Researcher: The surface our nanobody covers is made of two helical stretches and a short loop on the antitoxin component of a Leptospira toxin-antitoxin system.

The target sequence is: MSEEIYERFEFIQESIVIIQTRFEKIKFPDDLINSNDGITILDSIAMRIQAIGDNIKSVVKLDDKFLNKYPDTDWEKIMKMRDVISHHYEGLDHEIIFNICKNKIPELKQSVEFILKLRNGV

The starting nanobody is: EVQLQASGGGLVQAGGSLRLSCAASRSDVKIEVMGWYRQAPGKQRELVASIGFNGGTNYPDSVKGRFAISRDNAENTVYLQMNSLKPEDTAVYYCNTITRRAREFWGQGTQVTVSS

A model of the two together, with the target as the first chain:
Amino acid sequence: MSEEIYERFEFIQESIVIIQTRFEKIKFPDDLINSNDGITILDSIAMRIQAIGDNIKSVVKLDDKFLNKYPDTDWEKIMKMRDVISHHYEGLDHEIIFNICKNKIPELKQSVEFILKLRNGV
Amino acid sequence: EVQLQASGGGLVQAGGSLRLSCAASRSDVKIEVMGWYRQAPGKQRELVASIGFNGGTNYPDSVKGRFAISRDNAENTVYLQMNSLKPEDTAVYYCNTITRRAREFWGQGTQVTVSS
Repeated sequence: MSEEIYERFEFIQESIVIIQTRFEKIKFPDDLINSNDGITILDSIAMRIQAIGDNIKSVVKLDDKFLNKYPDTDWEKIMKMRDVISHHYEGLDHEIIFNICKNKIPELKQSVEFILKLRNGV
Repeated sequence: EVQLQASGGGLVQAGGSLRLSCAASRSDVKIEVMGWYRQAPGKQRELVASIGFNGGTNYPDSVKGRFAISRDNAENTVYLQMNSLKPEDTAVYYCNTITRRAREFWGQGTQVTVSS
């Protein structure tokens, strides 16, 4: 039953597109906290990052060995991204969210594209 | 078209070691992931080790600490060092590759038999 796994990766791909679109205007970490627009972007991105982590957890729950096929991606680190969001209500570290968007989301994008392309491989 | 040639299987006593190797037929194709799977009679095929182009590795708990995967990117060759072998490790071992274009290829398999 890998169809549900791939549907979760499709959701992750959509979330990545949204994150990257909203992050386009952000140049420095403090841009996420120094205006109403920045704070709105921060909140939106944080929710999408949490959903990504939750969906990776769901993939592991559906097949605890699926992700072992993709060793260049640190899936544990991606799942832990949702823990940063849990910390949001206790004093969110916008610098961590900035770093995730700048450095981790592009790497995840490549991994997700590869996984989805493998499903559709000729 | 990538063909995979695996070697190194055989009969070994429990506690022993074996080293498997698998070479792709083309060194000019960029291979993103190389891996080893195994299948015992009546069981589903399972991933035993994987290694990415950048050196990331994964192992299931059943072999972690006993098996080590490595690769030679210039020769598109993957290796599996199997130590502290147990009778439970008896299976046909298959190498697998996934190219950067997300095309998957399988080897024919090599028998590993671990006796008491």

Modeller: The structures and outcomes here all reflect how a computer model sees the interface, and none is a measurement. Numbering is sequential along each chain, not by an antibody scheme. The target offers Asn68 and Lys69 on one helical stretch, Pro71 and Asp72 in the loop, and Phe114, Lys117 and Leu118 on the other stretch. Each variant is made from, and compared with, the best design so far, which is the template.

Researcher: In the binder's CDR2, Asn54 rests against target Asp72 and hydrogen-bonds to it through its own backbone, while Thr99 in CDR3 grazes target Phe114. What do N54H and T99Y do together?

Modeller: The variant scores far below the starting design, which stays the template. It has no reliable placement on the target, so neither edit can be singled out.

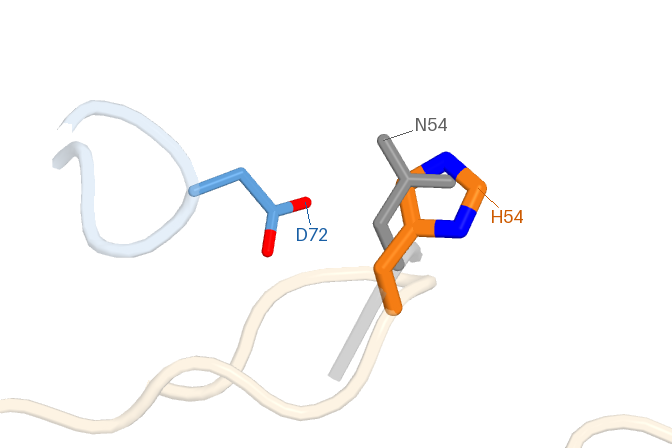
N54H beside target Asp72, with the old side chain gray, the new one orange and target residues blue, as in all close-ups. In every panel, a dashed line is a polar contact in that particular model; a bond that most other predictions lack is treated as absent in the text.

Researcher: Binder Asn58, in CDR2, lies against target Asn68 and Pro71 and hydrogen-bonds to the Asn68 backbone. How does N58P fare?

Modeller: Predicted affinity rises, and N58P joins the template. Proline gives up the hydrogen bond but still lies against both residues. In the binder's framework, Leu47 now reaches target Lys69, and Pro60 meets target Lys65. The rigid ring may settle this stretch into a closer fit that outweighs the lost bond.

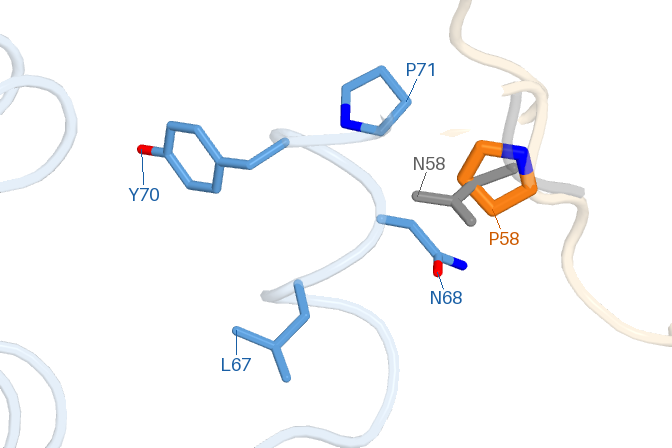
N58P with target Leu67, Asn68, Tyr70 and Pro71.

Researcher: The backbone of binder Phe53 hydrogen-bonds to target Asp72, and Glu104 in CDR3 forms a salt bridge with target Lys69. What about F53W with E104D?

Modeller: The pair comes out far behind in the prediction, and no dependable pose emerges. A bulkier ring or a shorter acid could be responsible, but this variant cannot separate them.

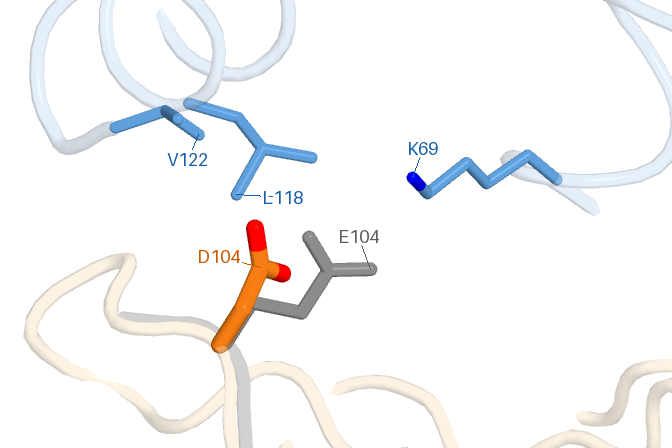
E104D overlaid on the template's pose, with target Lys69, Leu118 and Val122.

Researcher: Arg101 in CDR3 only brushes target Lys117. What happens with R101S?

Modeller: It outperforms the template in silico and is carried forward with N58P. The backbone of Ser101 hydrogen-bonds to Lys117. Removing a long, positive side chain near a lysine plausibly lets the loop approach.

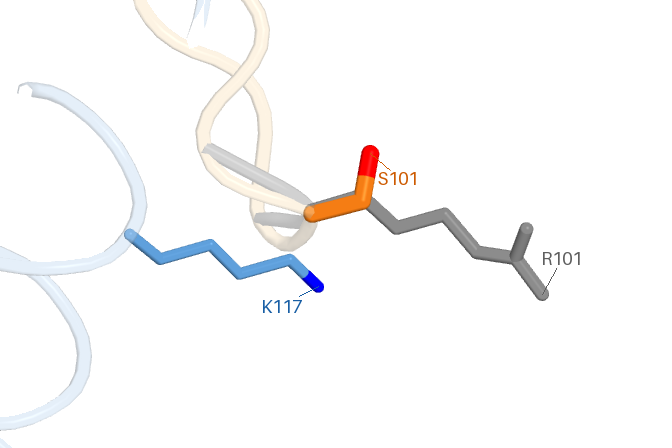
R101S beside target Lys117.

Researcher: Gly52 in CDR2 makes glancing contact with target Pro71 and Asp72. And G52R?

Modeller: Predicted affinity falls sharply, and the binder cannot be placed with confidence. There may be too little room for a large side chain so near the target's loop.

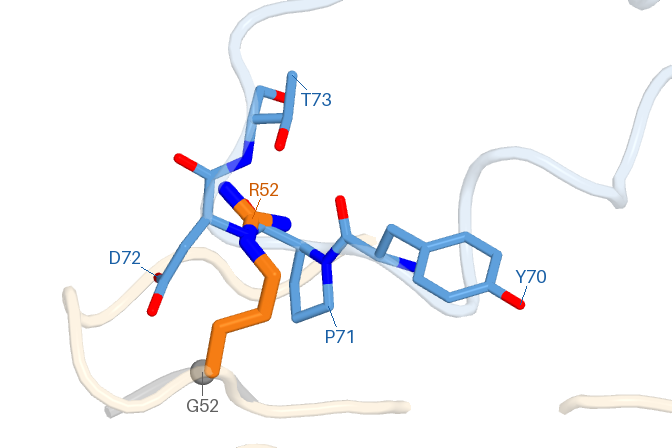
G52R overlaid on the template's pose, with target Tyr70, Pro71, Asp72 and Thr73.

Researcher: Binder Pro58 sits on target Asn68 and Pro71, and binder Glu104 pairs with target Lys69. What follows from P58T plus E104Q?

Modeller: This variant underperforms badly in silico, with no convincing pose. Threonine removes the ring and glutamine removes the charge needed for a salt bridge. Either loss, or both, could matter.

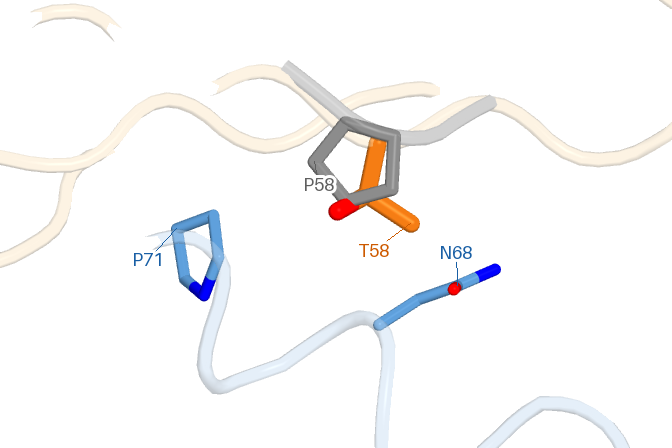
P58T overlaid on the template's pose, with target Asn68 and Pro71.

Researcher: Gly55 in CDR2 lies just within reach of target Asp72. How does G55D compare?

Modeller: Its predicted affinity is much lower, and its placement is uncertain. The new acid may be repelled by Asp72, or the turn may need backbone angles that glycine adopts most easily.

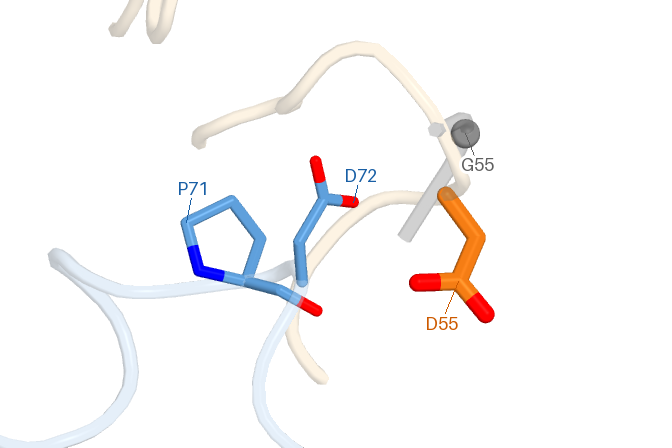
G55D overlaid on the template's pose, with target Pro71 and Asp72.

Researcher: Ile98 in CDR3 nestles among target Lys69, Phe114 and Leu118. What does I98L do?

Modeller: It scores far below the template. The binder is modelled in a different pose, with Leu98 against target Met47 and Arg48. Leucine is the same size as isoleucine but branches farther from the backbone, which suggests that the original site depends on shape as well as hydrophobicity.

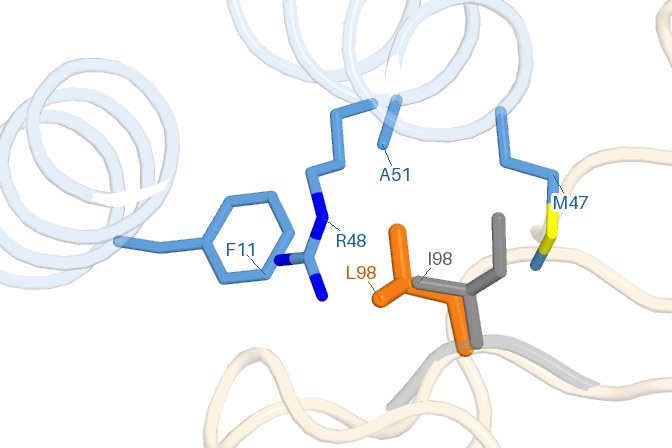
I98L with target Phe11, Met47, Arg48 and Ala51, the template overlaid on the variant's pose.

Researcher: Back at binder Gly52, on the edge of target Pro71 and Asp72, what about G52D?

Modeller: It comes out far behind in the prediction and lacks a reliable pose. Since opposite charges fare alike here, the likelier problem is added bulk or the loss of glycine's flexibility.

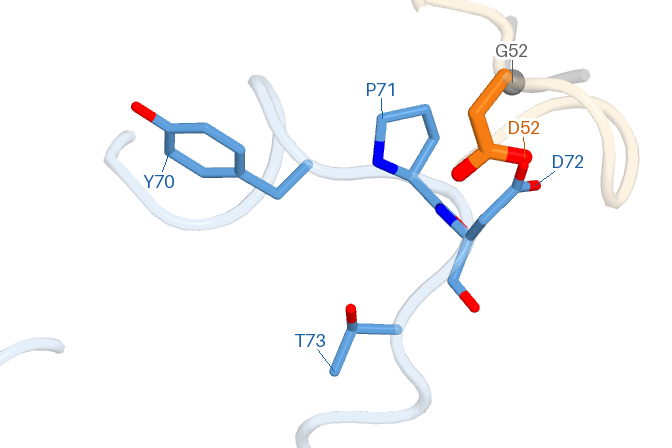
G52D overlaid on the template's pose, with target Tyr70, Pro71, Asp72 and Thr73.

Researcher: Binder Asn54 has its packing and backbone hydrogen bond with target Asp72. What is the effect of N54L?

Modeller: Predicted affinity is about the same, so the template keeps asparagine. Leucine preserves both interactions, probably because a backbone bond does not require the amide side chain.

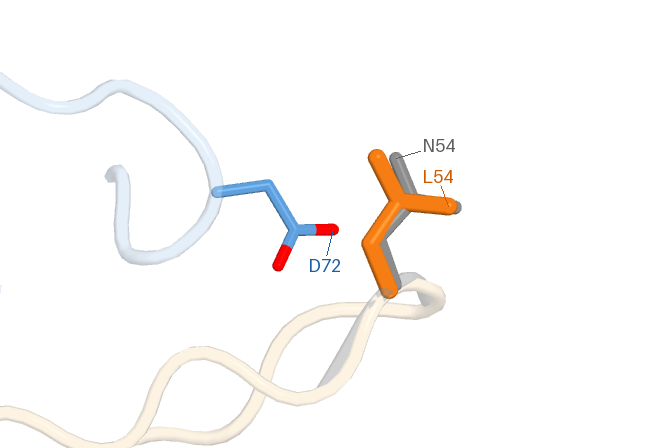
N54L beside target Asp72.

Researcher: Ser50 in CDR2 hydrogen-bonds to the backbone of target Asn68 and touches target Pro71. And S50T?

Modeller: It scores level with the template and is not adopted. Threonine makes the same contacts. It retains a hydroxyl, and its extra methyl group seems to be tolerated without adding anything.

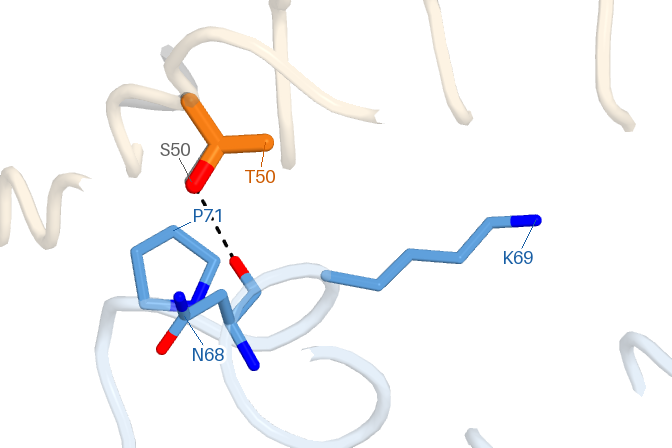
S50T with target Asn68, Lys69 and Pro71.

Researcher: Binder Glu104 bridges to target Lys69. What does E104D do by itself?

Modeller: Predicted affinity falls steeply, and no trustworthy pose remains. Aspartate keeps the charge but is one carbon shorter, so the salt bridge probably needs glutamate's reach. This edit could account for the earlier result with F53W, leaving the tryptophan's effect unknown.

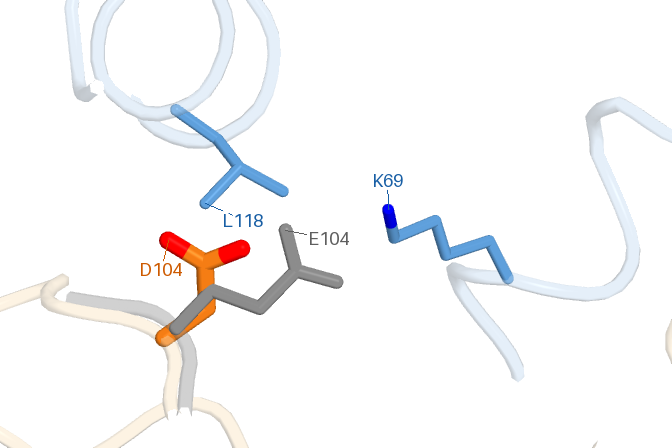
E104D overlaid on the template's pose, with target Lys69 and Leu118.

Researcher: Ile51 in CDR2 has only marginal contact with target Pro71. How does I51P fare?

Modeller: It underperforms by a wide margin in silico, with no clear placement. So little contact does not explain that. Proline lacks a backbone NH and may distort the strand leading into the CDR2 turn.

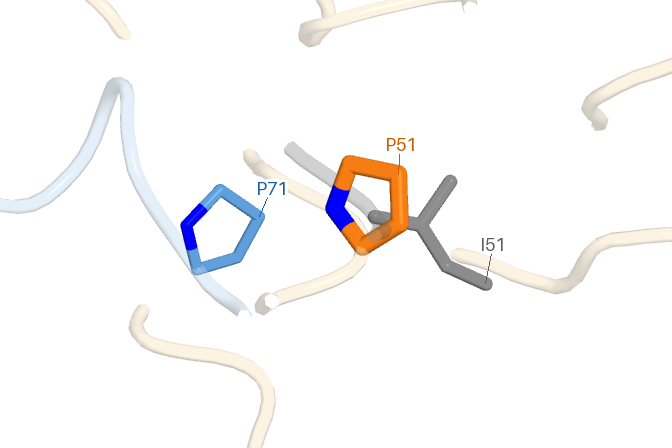
I51P overlaid on the template's pose, with target Pro71.

Researcher: Binder Gly56 hydrogen-bonds through its backbone to target Asp72. What about G56P?

Modeller: Predicted affinity is far lower. The pose changes, and the Pro56 backbone bonds to target Arg82 instead. Proline cannot donate a backbone hydrogen bond and restricts the turn, which likely spoils the fit around Asp72.

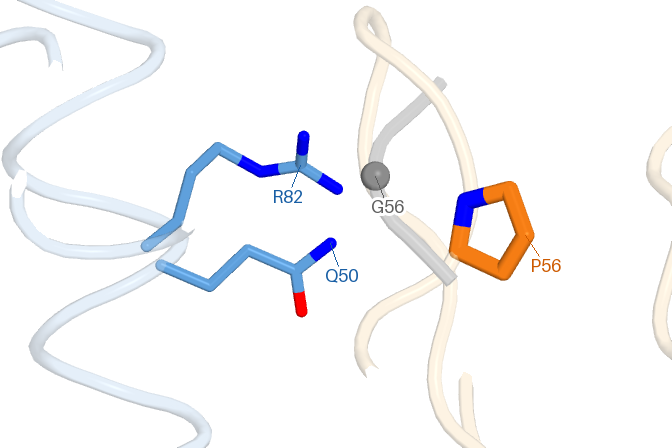
G56P with target Gln50 and Arg82, the template overlaid on the variant's pose.

Researcher: Binder Phe53 and Asn54 both make backbone bonds to target Asp72, and Asn54 also leans on it. What comes of F53L with N54R?

Modeller: The variant comes out ahead in the prediction, and both edits enter the template. Those contacts persist, and Arg54 adds a salt bridge with Asp72, although binder Gly56 loses its bond to that residue. The new charge pairing is a plausible cause, but neither edit appears alone, so the gain belongs to the pair.

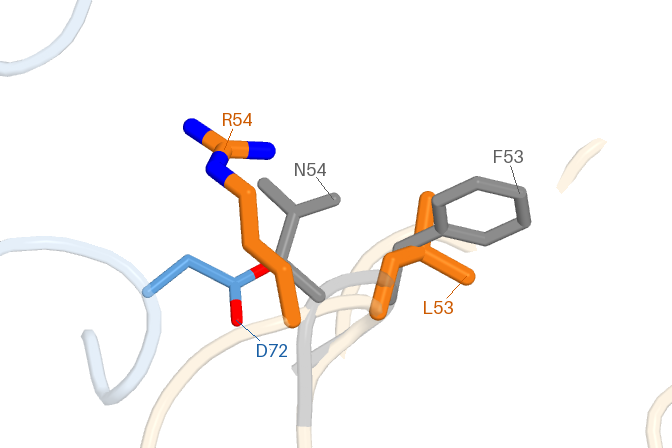
N54R and F53L beside target Asp72.

Researcher: In this template, Val33 of CDR1 rests on target Pro71. What does V33I change?

Modeller: Predicted affinity holds steady, and valine stays. Isoleucine reaches target Tyr70 and Phe114 as well as Pro71, but the wider contact brings no evident benefit.

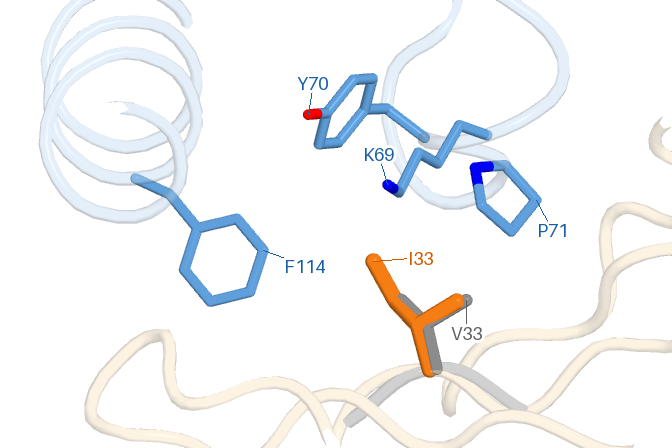
V33I with target Lys69, Tyr70, Pro71 and Phe114.

Researcher: Binder Ser101 now only skims target Lys117. How does S101E compare?

Modeller: The two are about even in the prediction, so serine remains. Glutamate also just skims Lys117 and forms no salt bridge. The earlier gain here may therefore owe more to removing arginine than to anything specific about serine.

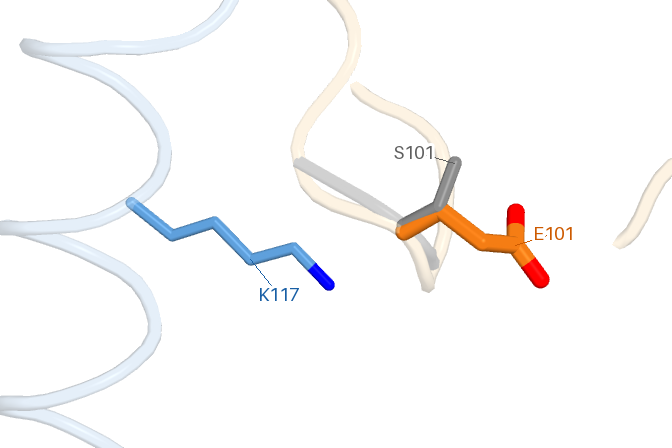
S101E beside target Lys117.

Researcher: Glu32 in CDR1 lies on target Phe114 and near the like charge of target Asp72, while binder Gly52 grazes target Pro71 and Asp72. What about E32L with G52I?

Modeller: The pair scores far below the template and yields no credible pose. Given the other substitutions of Gly52, I suspect the isoleucine, but the effect of removing the Glu32 charge is unresolved.

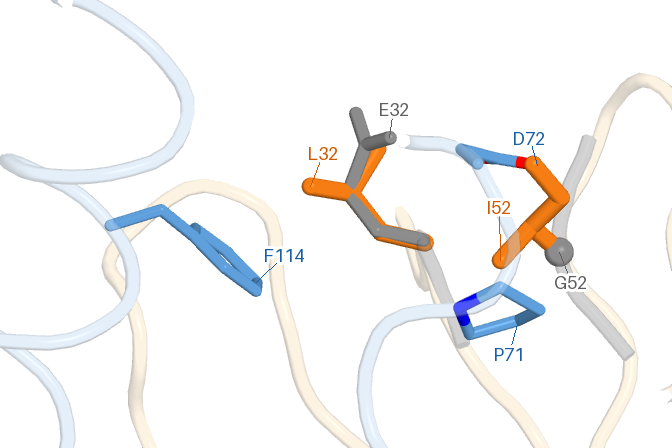
E32L and G52I overlaid on the template's pose, with target Pro71, Asp72 and Phe114.

Researcher: Binder Tyr59 lightly touches target Asn68, and Ala102 in CDR3 fits against target Phe114, Lys117 and Leu118. What do Y59S and A102L do?

Modeller: Predicted affinity falls a long way, and neither is kept. Ser59 still brushes Asn68, and Leu102 meets Phe114 and Lys117 but not Leu118. Binder Leu47 also loses target Lys69. The larger residue at 102 may push the surfaces apart, or losing the tyrosine may unsettle CDR2.

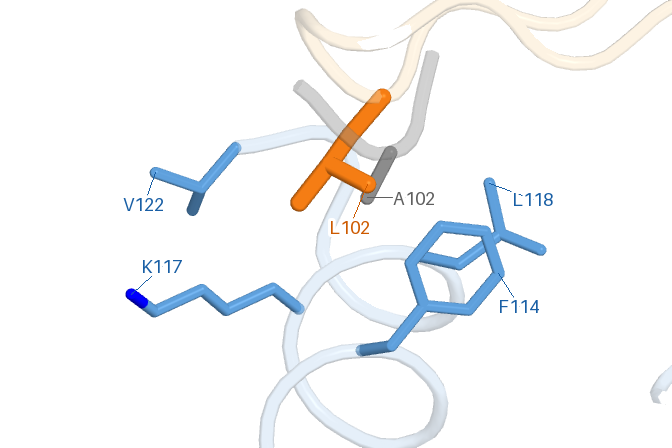
A102L with target Phe114, Lys117, Leu118 and Val122.

Researcher: Which design is best overall?

Modeller: The one carrying F53L, N54R, N58P and R101S. It scores far above the starting design, though its predicted interface is only moderately confident.

Its sequence is: EVQLQASGGGLVQAGGSLRLSCAASRSDVKIEVMGWYRQAPGKQRELVASIGLRGGTPYPDSVKGRFAISRDNAENTVYLQMNSLKPEDTAVYYCNTITRSAREFWGQGTQVTVSS

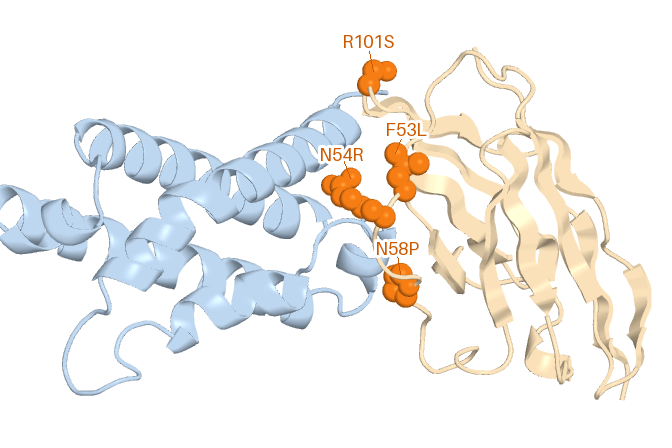
The whole final complex, with the target pale blue, the binder pale orange and the side chains that differ from the start as orange spheres.

Researcher: What does this target want from a binder?

Modeller: The predictions favor a CDR2 turn that offers its backbone at positions 53 to 55 to target Asp72, with Arg54 supplying a salt bridge and Leu53 alongside. Against target Asn68 and Pro71, they favor proline at binder position 58 and accept a small hydroxyl side chain, serine or threonine, at 50. Framework Leu47 and Pro60 extend that contact along the helix.

In CDR3, they favor isoleucine at 98 against target Lys69, Phe114 and Leu118, and glutamate at 104 to reach Lys69. Alanine at 102 appears to suit the hydrophobic patch, though that evidence comes from a paired edit. At 101, near target Lys117, serine or glutamate looks preferable to arginine.

They argue against replacing binder Gly52, putting aspartate at 55, or placing proline at 51 or 56. Even the conservative I98L and E104D are best avoided, because at those positions the predictions favor a particular shape and length as well as the matching chemistry.